The target is adenylyl-sulfate kinase from an Oceanospirillaceae bacterium, an enzyme of sulfate activation. The site is a mostly helical surface with exposed hydrophobic side chains, bordered by polar residues, loops and a short stretch of strand.

Target sequence: MQPLPAVYIVISGLPASGKSSLASQLQASLGLPLLDKDTILEPLNVAFRATNAEQRRHVSSSADQVFVAVAKQLGMGVLCTFWNHPASTTTPGTDTQWLRTSAAQIIEVYCHCPAETAFERIQIRQQKQGSQDSNRANLGYDLLSEYKIEASLGPVNIGKVITVKTDQPIKIEVLTQQIVDLIDIKESIL

Starting minibinder, 66 residues: MKRFEVEVIEKKSGGNTYYEIEVYKIEDDDDGEEKELLISVELEFFVDSKDGVDLIAEIMIKLLSQ

Here is the predicted structure of the unmutated complex.
């Protein structure tokens, strides 16, 4: 098969909705570079010894700068992060404007997972890792209600959208073919 | 694109430390070394951590080398 044209595969969805696992599988099946913000952010939190929410937000902003700079230089790839939804008024995410102005083709793969399922997964993850934001939880922060609001916004709508139910087993070969079928193959004359 | 080189420039202003991290592509042909700047990011940190800056540089090179 011919190599794919320059394309960004934008993986979106709630935290703990299965984005990273799906992104890894698509990296392998599409042969594209993978950028996963968590693989940048987690080592940086350790190296800079972030101990409170303000410091973690600062490191997260630095990780966004690295993520975006590398993604722009590559010009293609599977991009996995929590994206800032245009309709969200309260939940910060990775900025999308640089993608909206990119010349590259964009396909969004939206990981649909019930808010309750994603919430349960993140609770388990935080328990195992030791929560870095325990002060937020102690201030009456209702994370499940926030997840329900963000889930109601749906995909960020940055390109052609494929919705994947990540609370079910994923048929990666089928998804890969759906993505390939959406890629605009210019210069083909029938 | 076989080789990358990183330059880290430490700047101090107003009690804060800034790091400019520059990633270059190195092409080593003909008349010697050619450098092309690929990325420049300027990061402000709440603590002076050379190890953290070096880690960012390593991560950037790893990601670019995919």
């Amino acid at each position: 098969m011919q190599p794919l044209p320059a394309v960004y595969i934008v993986i979106s969805g709630l935290p703990a909705s299965g984005k990273s696992s799906l992104a890894s599988q698509l990296q392998a099946s599409l042969g594209l570079p993978l950028l996963d913000k968590d693989t940048i952010l987690e080592p940086l939190n350790v190296a800079f010894r972030a101990t409170n929410a303000e410091q973690r937000r600062h490191v997260s902003s630095s990780a966004d700068q690295v993520f975006v700079a590398v993604a722009k230089q590559l010009g293609m790839g599977v991009l996995c992060t929590f994206w800032n939804h245009p309709a969200s008024t309260t939940t910060p995410g990775t900025d999308t404007q640089w993608l909206r102005t990119s010349a590259a083709q964009i396909i969004e793969v939206y990981c649909h997972c019930p808010a309750e399922t994603a919430f349960e997964r993140i609770q388990i993850r935080q328990q195992k890792q030791g929560s870095q934001d325990s002060n937020r939880a102690n201030l009456g922060y209702d994370l499940l209600s926030e997840y329900k609001i963000e889930a109601s916004l749906g995909p960020v709508n940055i390109g052609k959208v494929i919705t994947v139910k990540t609370d079910q087993p994923i048929k990666i070969e089928v998804l890969t073919q759906q993505i390939v079928d959406l890629i605009d193959i210019k210069e083909s004359i029938l | 694109m076989k080789r990358f080189e990183v330059e880290v420039i430490e700047k101090k202003s107003g009690g804060n430390t800034y790091y400019e991290i520059e990633v270059y592509k190195i092409e080593d042909d003909d008349d010697g070394e050619e450098k092309e700047l690929l990325i420049s990011v300027e990061l402000e940190f709440f603590v002076d951590s050379k190890d953290g800056v070096d880690l960012i540089a390593e991560i950037m090179i790893k990601l670019l080398s995919q």

Nothing here is measured in a lab: structures and effects alike come from prediction. Each mutant is made from the best design so far, called the template, and compared with it. Substitutions always refer to the binder.

We begin with F45L/S49A/V53T. Binder loop residues Phe45 and Ser49 rest on target Phe48, which helix residue Val53 only grazes. The mutant is predicted to associate about as readily as the template and is not kept. Leu45 still meets target Phe48, while Ala49 and Thr53 make no steady contact, so position 45 seems not to need a ring.

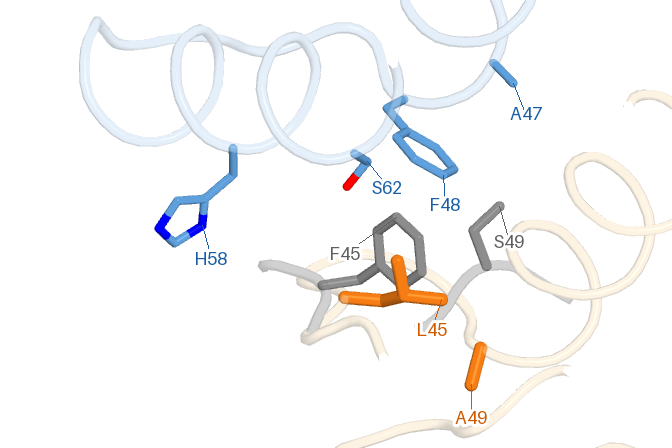
F45L/S49A near target Ala47 and Phe48, with old side chains gray, new ones orange and target residues blue. Only one of the repeated predictions is pictured each time, with dashes for its possible hydrogen bonds; some don't hold up in repeat predictions, and the text doesn't count them.

In L38V/F45G/D51L/I56V, strand residue Leu38 starts against target Gln73, Phe45 against target Phe48, and helix residue Ile56 against target Leu44 and Phe48; Asp51 has no steady partner. The substitutions strengthen predicted binding, and this mutant becomes the template. Val38 keeps its partner, Gly45 nearly lets go, Leu51 stays free, and Val56 meets target Pro43, Leu44 and Val66. The smaller valine may fit this hydrophobic patch better, though its effect is not isolated.

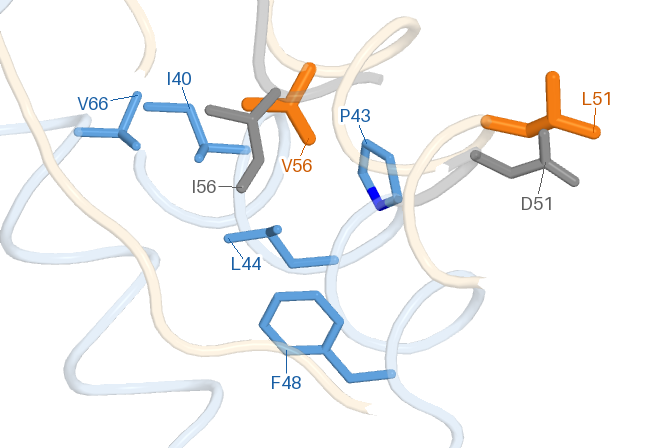
I56V/D51L with target Pro43, Leu44, Phe48 and Val66.

Consider I39F/F46M/M60Y/Q66F. On the target, the binder's Ile39 covers Ala69, Val70 and Gln73; its Phe46 meets Phe48, Gln55 and His58; its Met60 lies on Val66 and Val70; and its Gln66 hydrogen-bonds to Gln27 and the Leu34 backbone. The mutant loses much of its predicted affinity. It cannot be placed reliably, so crowding by the new rings is only a guess.

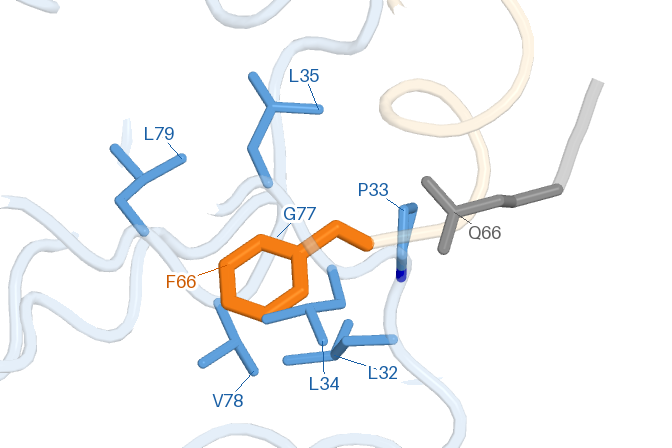
Q66F, overlaid on the template's pose, near target Pro33, Leu34 and Leu35.

E44A/S49D/I59L alters loop residue Glu44, whose backbone hydrogen-bonds to target His58, along with Ser49 on target Phe48 and helix residue Ile59 on target Pro43. Predicted association is about the same, and the template stays. Ala44 loses the hydrogen bond, Asp49 forms a backbone one with target Ala47, and Leu59 spreads over target Thr39, Ile40 and Pro43. Gains and losses may cancel.

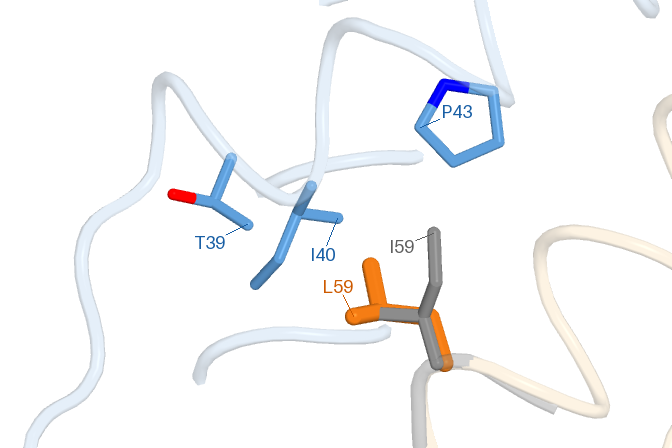
I59L with target Thr39, Ile40 and Pro43.

V38N/G45V/L55Y/M60V replaces Val38 on target Gln73, Gly45 near target Phe48, Leu55 on target Pro43, and Met60 on target Val66 and Val70. This greatly weakens modelled binding. Tyr55 adds target Ala47, but both Val60 and binder Val56 lose target Val66, suggesting that methionine's reach matters.

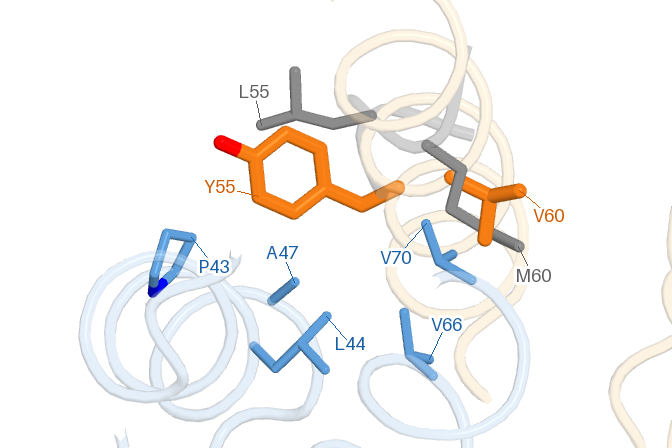
L55Y/M60V with target Pro43, Ala47, Val66 and Val70.

L55F/L63V/Q66R changes Leu55 on target Pro43, Leu63 on target Leu35 and Ile40, and the hydrogen-bonding terminal Gln66. The mutant roughly keeps its predicted affinity and is not adopted. Phe55 stays on target Pro43, Val63 meets target Leu35 and Leu74, and Arg66 merely brushes target Gln27. The terminal hydrogen bonds appear dispensable.

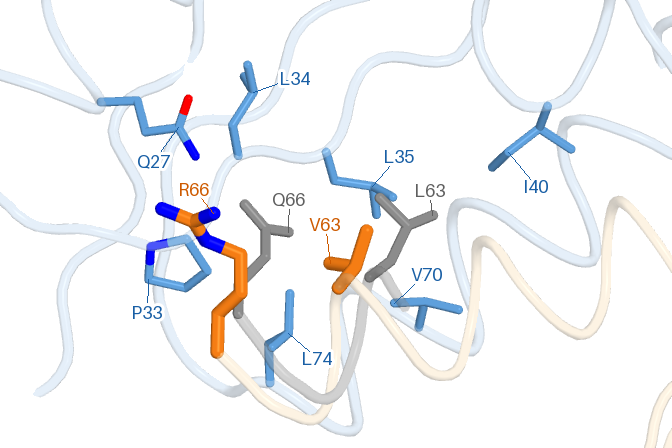
L63V/Q66R with target Gln27, Leu35, Ile40 and Leu74.

I39T/E44I/F46Y acts on Ile39, over target Ala69, Val70 and Gln73, and on Glu44 and Phe46, both at target His58. The mutant is expected to associate far less readily. Thr39 and Ile44 hardly reach the target, and Tyr46 keeps only target His58. Adding hydroxyls at two hydrophobic contacts plausibly spoils their packing.

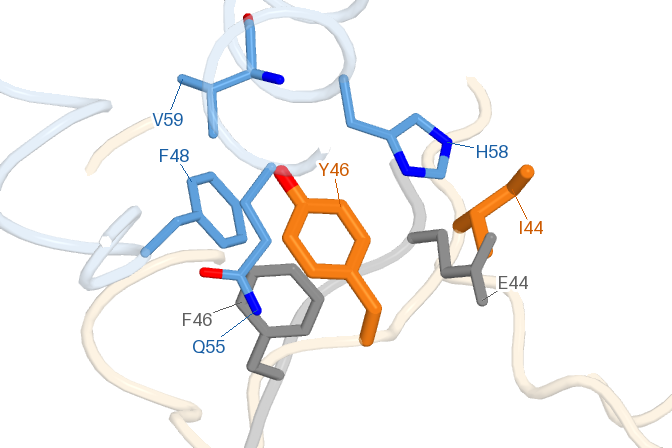
F46Y/E44I with target Phe48, Gln55 and His58.

V38E/E44G/G45A revisits Val38 on target Gln73, Glu44 at target His58 and Gly45 near target Phe48. The computed effect is weaker binding. Glu38 gains a hydrogen bond to target Gln73, but Gly44 loses its own, and binder Leu43 and Ser49 leave target Ser62 and Phe48, respectively. Glycine at 44 may loosen the loop.

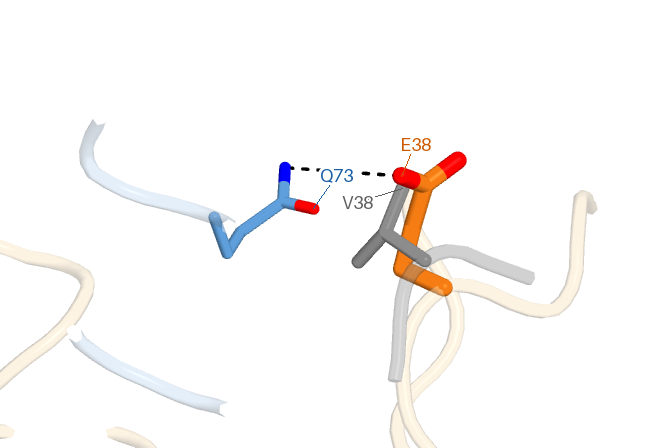
V38E beside target Gln73.

I39V/E42I/L43K lies along one strand, where Ile39 covers target Ala69, Val70 and Gln73, Glu42 skims target Gln65, and Leu43 meets target Ser62 and Val66. Predicted affinity falls sharply. Val39 retains only target Gln73, Ile42 has no partner, and Lys43 just brushes target Gln65. Shortening one hydrophobic side chain and charging another probably undoes the strand's packing.

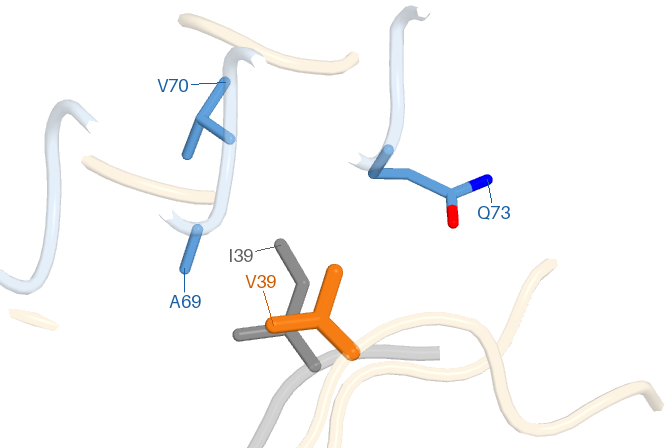
I39V with target Ala69, Val70 and Gln73.

In F4Y/E44A/D48E, first-strand Phe4 initially grazes target Gln73, Glu44 bonds to target His58, and loop residue Asp48 has no steady contact. The mutant is predicted to associate more readily and becomes the template. Tyr4 hydrogen-bonds to target Gln73, and Ala44 keeps the backbone bond. Glu48 lies against target Arg49 and makes a backbone hydrogen bond with target Ala47. These new polar contacts, at opposite ends of the site, may share the credit.

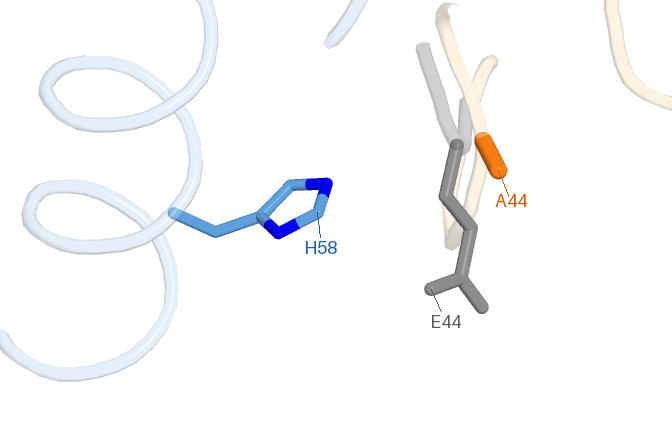
E44A beside target His58.

L43I/V47W/E48N replaces Leu43, now on target Leu44 and Phe48, Val47 on target Phe48, and Glu48 at target Ala47 and Arg49. The substitutions weaken predicted binding. Trp47 engages target Phe48 and Gln55, but Ile43 shifts to target Ser62, Asn48 detaches, and binder Phe46 loses target Phe48 and Ala50. The tryptophan may gain its contacts at its neighbours' expense.

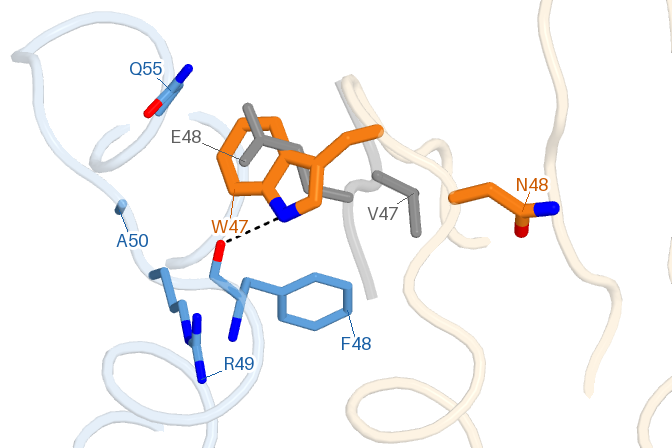
V47W/E48N, with the template overlaid on the new pose, near target Phe48, Arg49 and Gln55.

D28I/S49D/I59L involves Asp28, which has no target contact, Ser49 on target Val46 and Ala47, and Ile59 on target Thr39. Modelled affinity is about unchanged, so the template stands. Asp49 forms a salt bridge with target Arg49, and Leu59 moves to target Ile40. The salt bridge may only repay the cost of taking water from its charges.

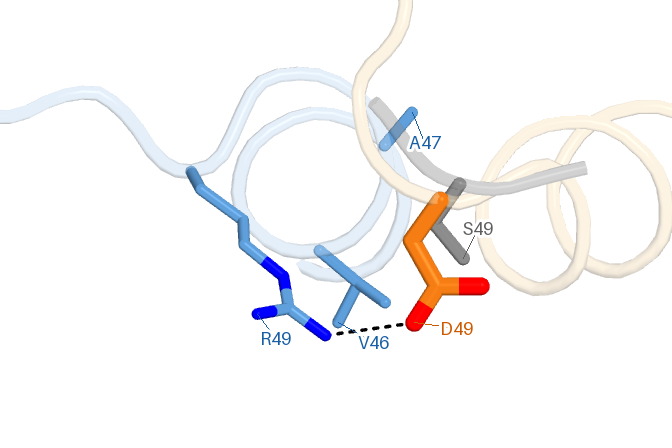
S49D with target Val46, Ala47 and Arg49.

Now take Y4F/V41I/E48K/S49N. Tyr4 bonds to target Gln73, strand residue Val41 skims target Gln65, Val66 and Ala69, and Glu48 and Ser49 hold the target's Ala47 backbone. The mutant is predicted to associate less readily. Ile41 reaches target Val66, but Phe4 loses the hydrogen bond, and both loop residues disengage. Repulsion between Lys48 and target Arg49 could contribute.

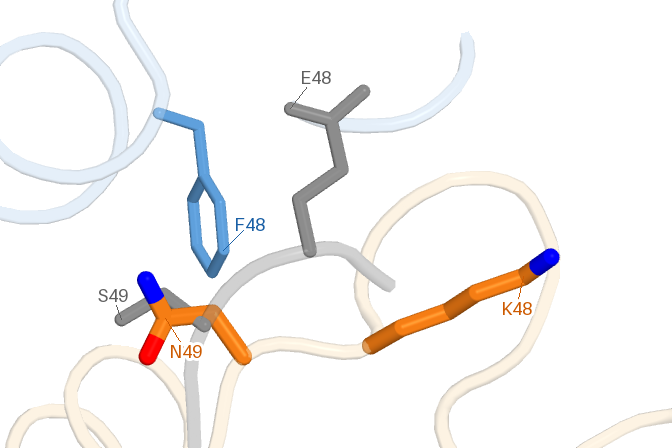
S49N/E48K, with the template overlaid on the new pose, near target Phe48.

V38I/L43M/E48D exchanges Val38 on target Gln73, Leu43 on target Leu44 and Phe48, and Glu48 at target Ala47 and Arg49. Computed binding weakens greatly. Met43 moves to target Ser62, Asp48 trades its backbone bond for a salt bridge with target Arg49, and binder Tyr4 loses target Gln73. Since all three substitutions are conservative, exact shape seems to matter here.

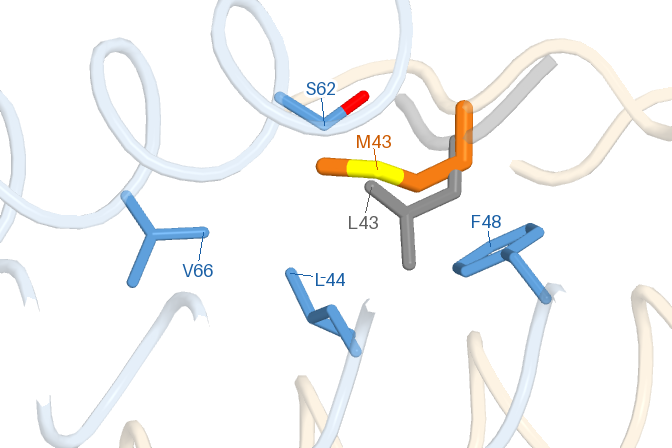
L43M with target Leu44, Phe48 and Ser62.

A44V/E48I/S49E/G52K alters Ala44 at target His58, Glu48 and Ser49 at target Ala47, and helix residue Gly52, close to target Pro43, Val46 and Ala47. The predicted loss of affinity is large. Lys52 bonds to the target's Ala47 backbone and Ile48 meets target Phe48, but the loop's backbone hydrogen bonds disappear. A long side chain in place of glycine may push the loop away.

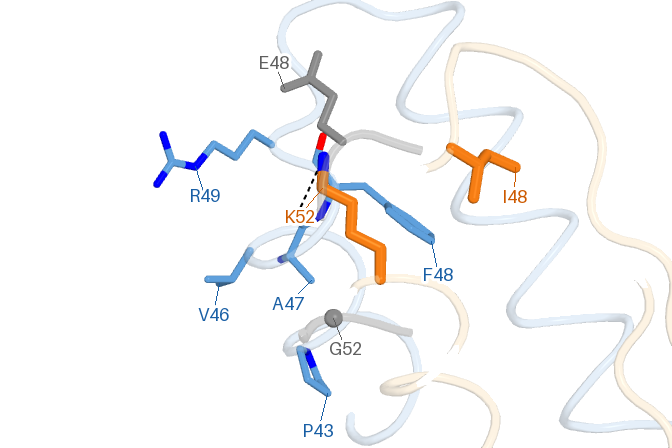
G52K/E48I with target Ala47, Phe48 and Arg49.

In I9S/F46K/V47P/L63F, Ile9 has no target partner, Phe46 sits among target Phe48, Ala50, Gln55 and His58, Val47 meets target Phe48, and Leu63 meets target Ile40. The mutant is expected to associate less readily. Phe63 spreads over target Leu35, Thr39, Ile40 and Val70, but Lys46, Pro47 and binder Glu48 largely withdraw. Extra packing by the helix apparently cannot replace the loop's.

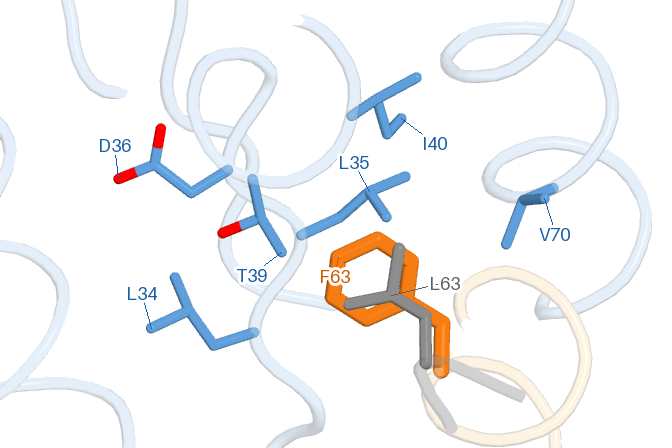
L63F with target Leu35, Thr39, Ile40 and Val70.

The best design therefore combines L38V/F45G/D51L/I56V with F4Y/E44A/D48E. It is predicted to bind better than the start, with a confidently modelled interface.

Final sequence: MKRYEVEVIEKKSGGNTYYEIEVYKIEDDDDGEEKELVISVELAGFVESKLGVDLVAEIMIKLLSQ

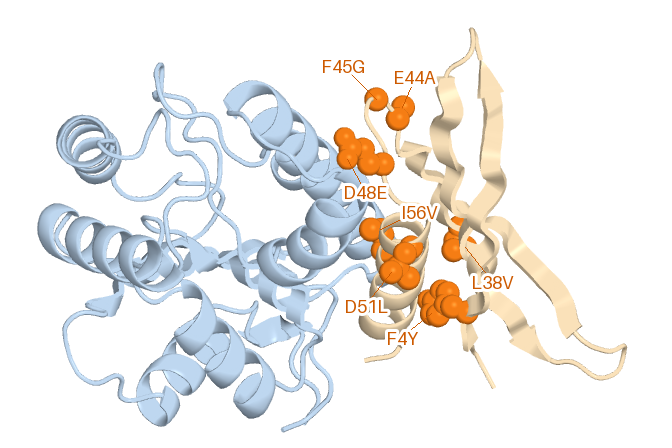
The final complex, with the target pale blue, the binder pale orange and side chains that differ from the start as orange spheres.

What does this target want? Because substitutions come in groups, each preference is an inference. The predictions favor closely fitted hydrophobic side chains on the binder: Ile39 and Met60 around target Val70, Leu43 and Val56 at target Leu44, and Phe46 between target Phe48 and His58. At the edges, they favor Tyr4 hydrogen-bonding to target Gln73, and Glu48 in a loop whose backbone pairs with target Ala47.

The predictions tolerate some variation at binder positions 45, 49, 55, 59, 63 and 66, and show no clear reward for a salt bridge to target Arg49. They disfavor every tested mutant that replaces binder Ile39, Leu43, Phe46, Met60 or Glu48, and so argue against shortening or adding polarity to the hydrophobic anchors, or adding bulk that displaces the loop.